Researcher: The target is a copper ion binding protein, or possibly one domain of it. The site spans helices, strands and nearby loops, and the binder is a nanobody, numbered sequentially along its chain.

Target: MTQSVSSTVLLSVDGMGCGSCVAKIEKTANAVEGVSTVSVDLAKKQASIGFSAPADAAAIAKAIDAAGYETKILG

Starting nanobody: QVQLQESGGGLVQPGGSLRLSCAASGFTVRNAALSWVRQAPGEGREWVSYISRFYGNTYYARSVKGRFTIARDNVKNTLYLLMDSLKSDDTAVYYCARETPPADGYGIDTHWGQGTQVTVSS

A model of the two together, with the target as the first chain:
């Protein structure tokens, strides 16, 4: 079962070294209002995040960065 | 003890400019994740801008991108918000904030300043 997703952003996420880091990133991203899907690729150190209003790419990146994982918007 | 003290607010006409300052004590701004957040009368707090702790990556809310600039001065231990092309919709109390991950949990701990009033009125 999938929810409607209006937008997707790909982030690089620095500081990600283990499975427990994946879980923290997922919880942090999912806490942002409007985020519906989070997919973390540990090998690439990237996260793909599906979202709709009120979320936007900058708010998602900021939340993960503030949680301790230096973040850059890739696209 | 961590303290944040905002200044530089005031009354300005639409199209005008202001620079807000946030003097920090008890920590260094060089290694801190810092943000500006504003609250208009009768509304909740709205995130405005953010600068990352290590690389200095900057992020802006859509409503202010291209008009506002966040910067820090490591010598003066001060965070700035340079505001250009001000609109009446920018009228709010502006707070600076330090954002830190909690030691043993998820989420973000936020330490707030006292705020400085910006009023944009013709």
């Amino acid at each position: 079962m999938t929810q409607s997703v209006s937008s997707t952003v790909l982030l690089s996420v620095d500081g990600m070294g283990c499975g427990s880091c994946v879980a923290k990133i997922e919880k942090t991203a999912n806490a942002v209002e409007g985020v519906s899907t989070v997919s973390v690729d540990l090998a690439k150190k990237q996260a793909s995040i599906g979202f709709s209003a009120p979320a936007d790419a900058a708010a998602i990146a900021k939340a993960i960065d503030a949680a301790g994982y230096e973040t850059k918007i890739l696209g | 003890q961590v303290q944040l003290q905002e200044s530089g607010g005031g009354l300005v006409q639409p199209g005008g400019s202001l620079r807000l300052s946030c003097a920090a004590s008890g920590f260094t701004v060089r290694n801190a994740a810092l943000s500006w957040v504003r609250q208009a009368p009768g509304e909740g707090r709205e995130w405005v801008s953010y600068i990352s702790r290590f690389y200095g990556n900057t992020y802006y809310a859509r409503s202010v991108k291209g008009r506002f600039t966040i910067a820090r001065d490591n010598v003066k231990n001060t965070l700035y918000l340079l505001m250009d092309s001000l609109k009446s919709d920018d009228t709010a109390v502006y707070y600076c904030a330090r954002e830190t991950p909690p030691a043993d949990g998820y989420g973000i701990d936020t330490h707030w300043g006292q705020g400085t009033q910006v009023t944009v009125s013709s």

Modeller: Every structure and outcome here is computed; none comes from measurement.

Researcher: The binder's Ser52, in CDR2, hydrogen-bonds to target Glu70. What does lysine in its place do?

Modeller: That design is predicted to bind worse, so serine stays. No reliable pose emerges; lysine may be too long, despite its complementary charge.

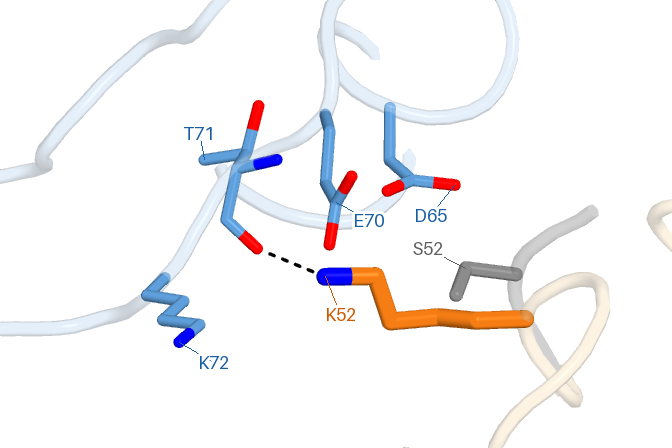
Lysine (orange) in place of Ser52 (gray), with target Asp65, Glu70, Thr71 and Lys72 (blue). Each close-up shows one of several predicted models, with close polar atoms joined by dashes; the discussion ignores those that don't recur across predictions.

Researcher: And isoleucine in place of Glu99, a CDR3 residue salt-bridged to target Lys62?

Modeller: This is predicted to boost binding and is carried forward. Isoleucine rests against target Ala66, suggesting that nonpolar packing suits this helix better than a charge.

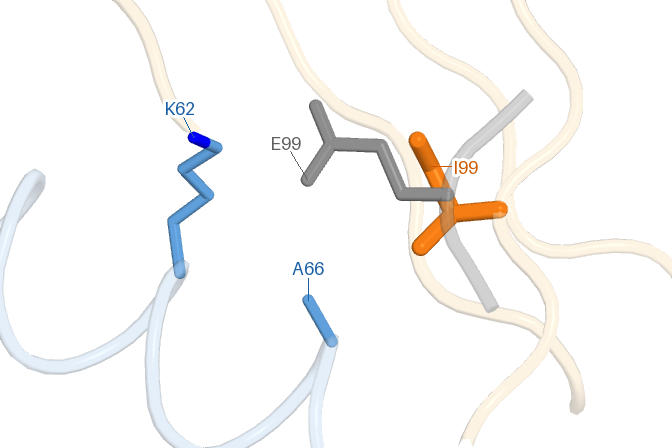
Isoleucine in place of Glu99, with target Lys62 and Ala66.

Researcher: What about alanine in place of Pro102, which grazes target Lys24 from CDR3?

Modeller: Predicted binding is about the same, and proline stays. Alanine makes no lasting contact, and binder Gly105 loses its backbone hydrogen bond to Lys24, apparently at little cost.

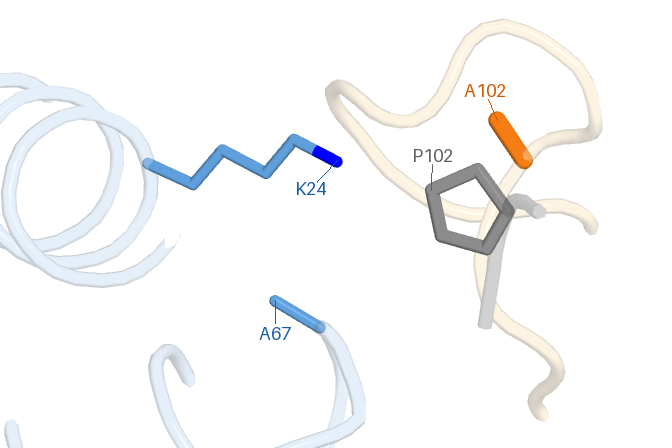
Alanine in place of Pro102, with target Lys24 and Ala67.

Researcher: Ile99 sits against target Ala66. How does tyrosine in its place fare?

Modeller: It is expected to give a weaker binder, so isoleucine remains. Tyrosine touches target Ala66 and Lys62, hydrogen-bonding to the latter, and binder Ile108 reaches target Ala67. However, binder Tyr59 and Pro101 lose contact with target Lys62 and Gly68 respectively, perhaps displaced by the ring.

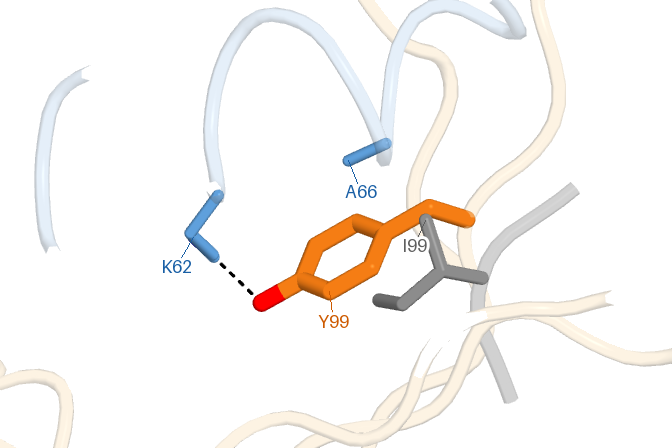
Tyrosine in place of Ile99, with target Lys62 and Ala66.

Researcher: In CDR2, Tyr59 lies against target Ala58, Ala61, Lys62 and Ile73 and hydrogen-bonds to Thr71's backbone. What about asparagine in its place?

Modeller: The design is predicted to bind far worse and is dropped. Its pose is uncertain; asparagine probably cannot span helix and strand as a ring does.

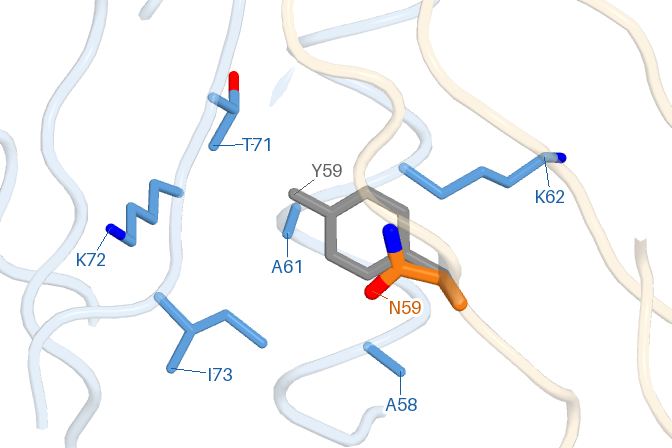
Asparagine in place of Tyr59, overlaid on the earlier pose, with target Ala61, Lys62 and Ile73.

Researcher: Take asparagine in place of Tyr55, serine in place of that same Tyr59, and glutamate in place of Asp104. CDR2's Tyr55 hydrogen-bonds to target Asp14 and Glu70; CDR3's Asp104 has no stable contact.

Modeller: Together they are computed to be highly unfavorable and are discarded. There is no dependable pose. Losing two rings may matter, but the effects cannot be separated.

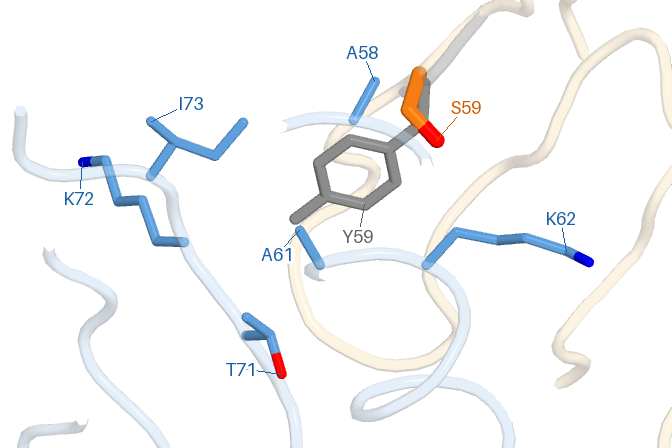
Serine in place of Tyr59, overlaid on the earlier pose, with target Ala61, Lys62 and Ile73.

Researcher: And threonine in place of Tyr50? This CDR2 tyrosine covers target Lys62, Asp65 and Ala66, hydrogen-bonding to Asp65 and Ala66's backbone.

Modeller: That is predicted to diminish binding greatly, so tyrosine stays. The nanobody cannot be placed reliably; threonine is probably too short to reach the helix.

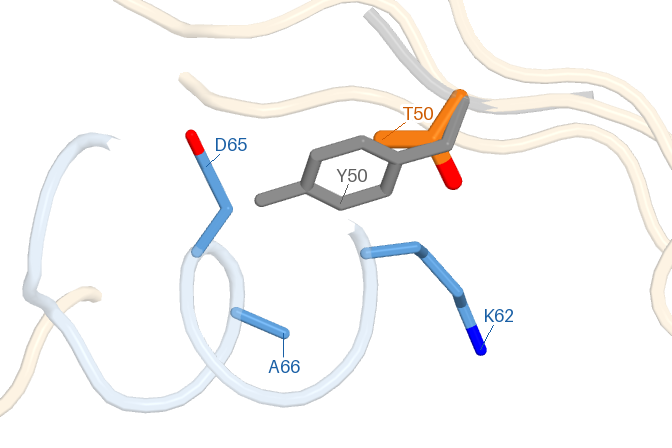
Threonine in place of Tyr50, overlaid on the earlier pose, with target Lys62, Asp65 and Ala66.

Researcher: CDR3's Tyr106 leans on target Lys27. What of aspartate in its place?

Modeller: Little change in binding is expected, and tyrosine is retained. Aspartate forms a salt bridge with Lys27, which may offset the lost packing.

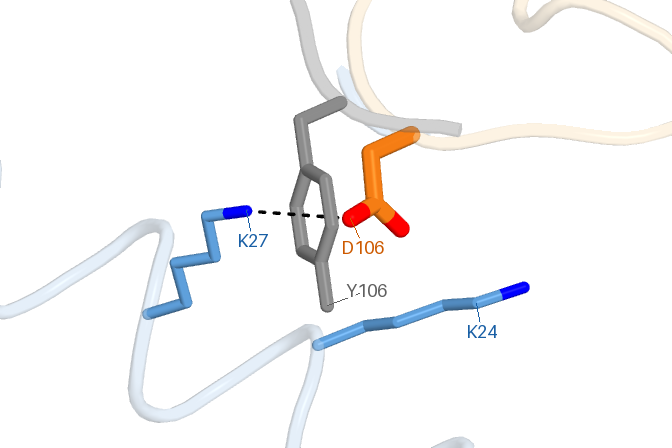
Aspartate in place of Tyr106, with target Lys24 and Lys27.

Researcher: Consider aspartate in place of Gly56, with serine in place of both Asn57 and Pro102. In CDR2, Gly56 skims target Glu70 and Asn57 hydrogen-bonds to target Thr71's backbone; Pro102 brushes target Lys24.

Modeller: The set is computed to be roughly neutral and is not kept. Ser57 preserves the backbone bond, which may explain the tolerance. Binder Asp56 only skims Glu70, Ser102 lacks a lasting contact, and Gly105's bond to Lys24 disappears.

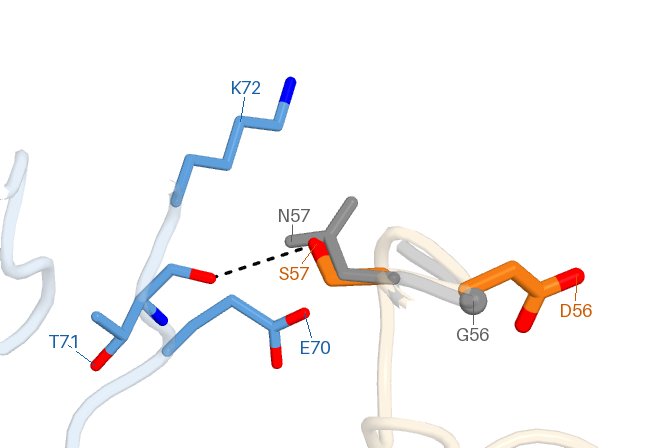
Serine in place of Asn57 and aspartate in place of Gly56, with target Glu70, Thr71 and Lys72.

Researcher: What about phenylalanine in place of Tyr59, which packs between helix and strand and bonds to target Thr71?

Modeller: It is predicted to bind better, becoming the best design so far. The ring gives up target Thr71 and Ala58, keeps Ala61, Lys62 and Ile73, and gains Asp65. Binder Tyr50 adds a hydrogen bond to Asp65's backbone. Without its hydroxyl, the ring may settle more snugly.

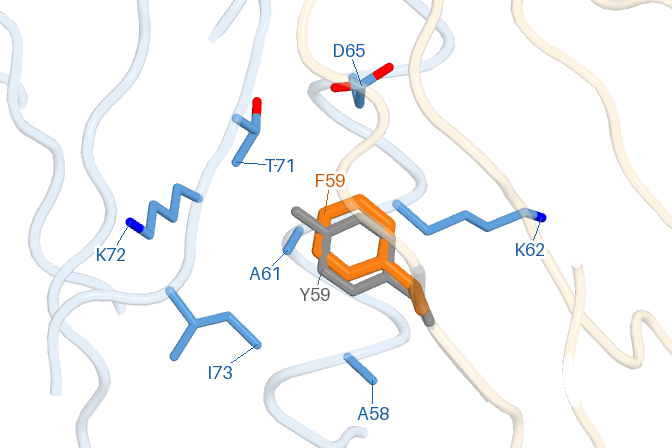
Phenylalanine in place of Tyr59, with target Ala61, Lys62, Asp65 and Ile73.

Researcher: And serine alone in place of Asn57, the partner of target Thr71's backbone?

Modeller: A weaker binder is expected, so asparagine stays. Serine now merely brushes target Glu70, Thr71 and Lys72, and binder Tyr50 loses its added bond. Whether the shorter side chain reaches Thr71 seems to depend on its neighbors.

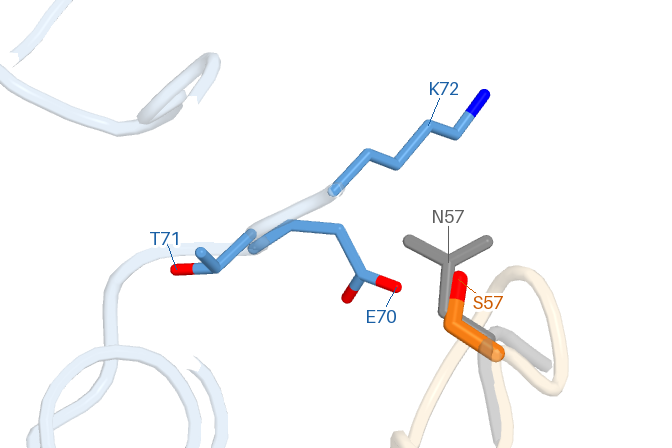
Serine in place of Asn57, with target Glu70, Thr71 and Lys72.

Researcher: Suppose serine goes in place of Arg53, histidine in place of Tyr55 and phenylalanine in place of Tyr106. CDR2's Arg53 grazes target Asp65, Gly68 and Glu70; Tyr55 bonds to target Asp14 and Glu70; Tyr106 contacts target Lys24 and Lys27.

Modeller: This design is predicted to bind much worse and is set aside. With no trustworthy pose, contacts cannot identify the cause.

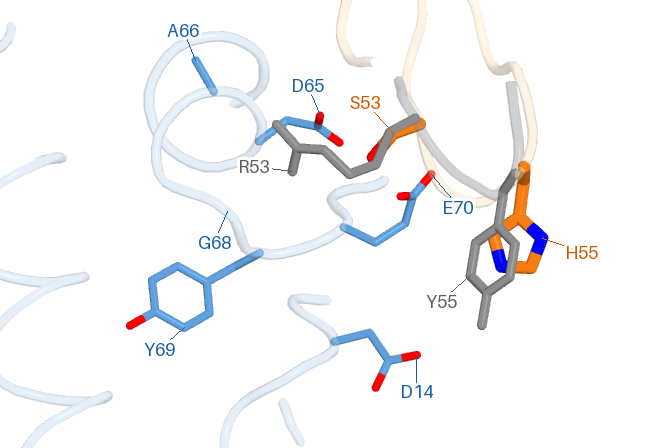
Histidine in place of Tyr55 and serine in place of Arg53, overlaid on the earlier pose, with target Asp14, Asp65 and Glu70.

Researcher: From those same contacts, what about lysine in place of both Arg53 and Tyr55, and glutamate in place of Tyr106?

Modeller: The combination is computed to be unfavorable and is dropped. Lys53 grazes target Asp65, Glu106 salt-bridges target Lys27, and Lys55 touches target Glu70 without tyrosine's hydrogen bonds. Binder Tyr50 and Phe54 also lose backbone-mediated bonds to Asp65 and Glu70 respectively. Complementary charges apparently cannot replace that network.

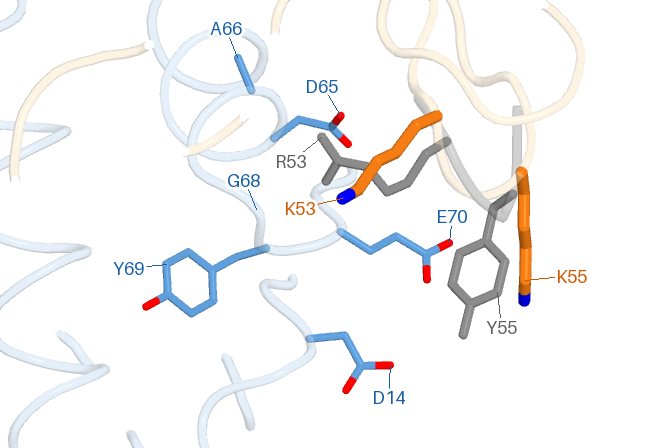
Lysine in place of Tyr55 and Arg53, with target Asp14, Asp65 and Glu70.

Researcher: And methionine in place of Tyr50, glycine in place of Ser52 and arginine in place of Tyr55? The originals hydrogen-bond to target Asp65, Ala66, Glu70 and Asp14 between them.

Modeller: They are predicted to diminish binding sharply and are not adopted. No clear pose forms, plausibly because helix and strand contacts are disrupted together.

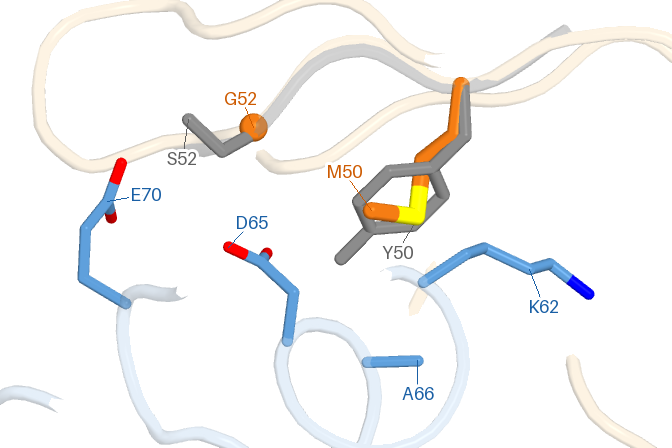
Methionine in place of Tyr50 and glycine in place of Ser52, overlaid on the earlier pose, with target Asp65, Ala66 and Glu70.

Researcher: How about aspartate in place of both Gly56 and Gly105, with alanine in place of Pro102? Gly56 skims target Glu70, Gly105's backbone bonds to target Lys24, and Pro102 now lacks stable contact.

Modeller: This is expected to be a stronger binder and becomes the best design so far. Binder Asp56 and Asp105 only graze Glu70 and Lys24 respectively, and Ala102 has no lasting partner. Phe54 gains packing against Glu70, while Tyr55 loses target Asp14 and Tyr106 loses Lys24. These contacts do not clearly explain the gain.

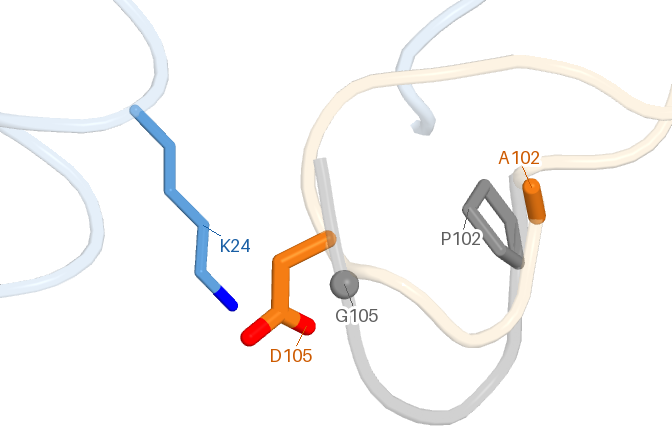
Aspartate in place of Gly105 and alanine in place of Pro102, with target Lys24.

Researcher: What does leucine do in place of Tyr106, which rests on target Lys27?

Modeller: Predicted binding hardly changes, so tyrosine stays. Leucine also lies against Lys27, suggesting that no ring is needed.

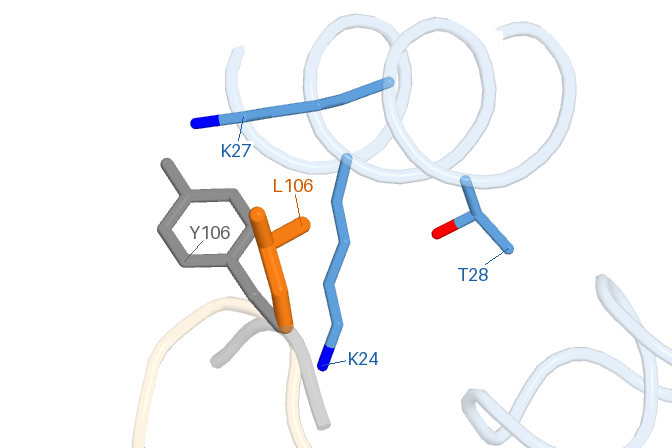
Leucine in place of Tyr106, with target Lys24, Lys27 and Thr28.

Researcher: Take serine in place of Asn57, tyrosine in place of Phe59 and glycine in place of Asp105. Asn57 engages target Thr71 and Lys72; Phe59 contacts target Ala61, Lys62, Asp65 and Ile73; Asp105 grazes target Lys24.

Modeller: The design is predicted to bind far worse and is discarded. Tyr59 regains target Ala58 and the Thr71 bond but leaves Asp65, and Ser57 only brushes the strand. Gly105 grazes Lys24, which binder Tyr106 contacts again. The changes at 57 and 59 probably contribute, as each is disfavored alone.

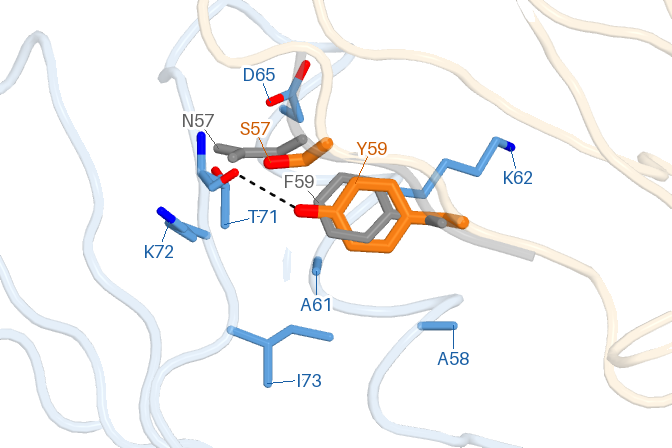
Tyrosine in place of Phe59 and serine in place of Asn57, with target Asp65, Thr71 and Lys72.

Researcher: Which design is best overall?

Modeller: The one carrying Asp56, Phe59, Ile99, Ala102 and Asp105. It is predicted to bind far better than the start, with moderate confidence in its interface.

Its sequence: QVQLQESGGGLVQPGGSLRLSCAASGFTVRNAALSWVRQAPGEGREWVSYISRFYDNTFYARSVKGRFTIARDNVKNTLYLLMDSLKSDDTAVYYCARITPAADDYGIDTHWGQGTQVTVSS

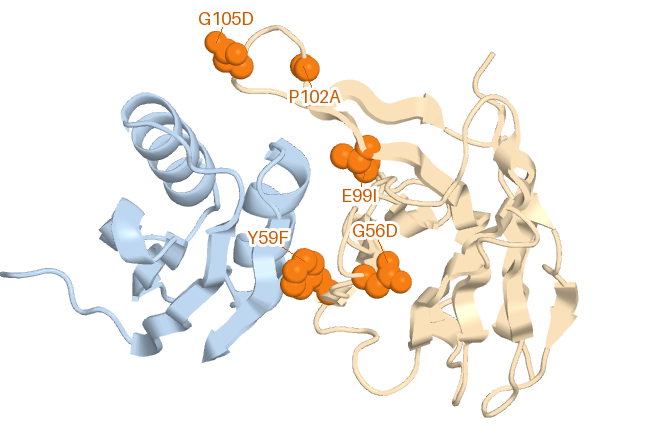
The final complex, with the target pale blue, the binder pale orange and substituted side chains as orange spheres.

Researcher: What does this target want from a binder?

Modeller: The predictions favor aromatic CDR2 side chains on the target helix around Lys62 and Asp65: a hydrogen-bonding tyrosine at 50 and phenylalanine at 59. Beside them, nonpolar isoleucine at 99 suits target Ala66. Along the target strand from Glu70 to Lys72, they favor keeping the binder's small, polar Ser52 and Asn57, and probably Phe54 and Tyr55, though neither ring is varied alone. Framework Trp47 and Arg62, never varied, supply helix packing and a salt bridge to target Asp56.

Binder positions 102 and 106 appear tolerant. The predictions argue against small side chains at 50 or 59, lysine at 52, serine at 57, and glutamate or tyrosine at 99.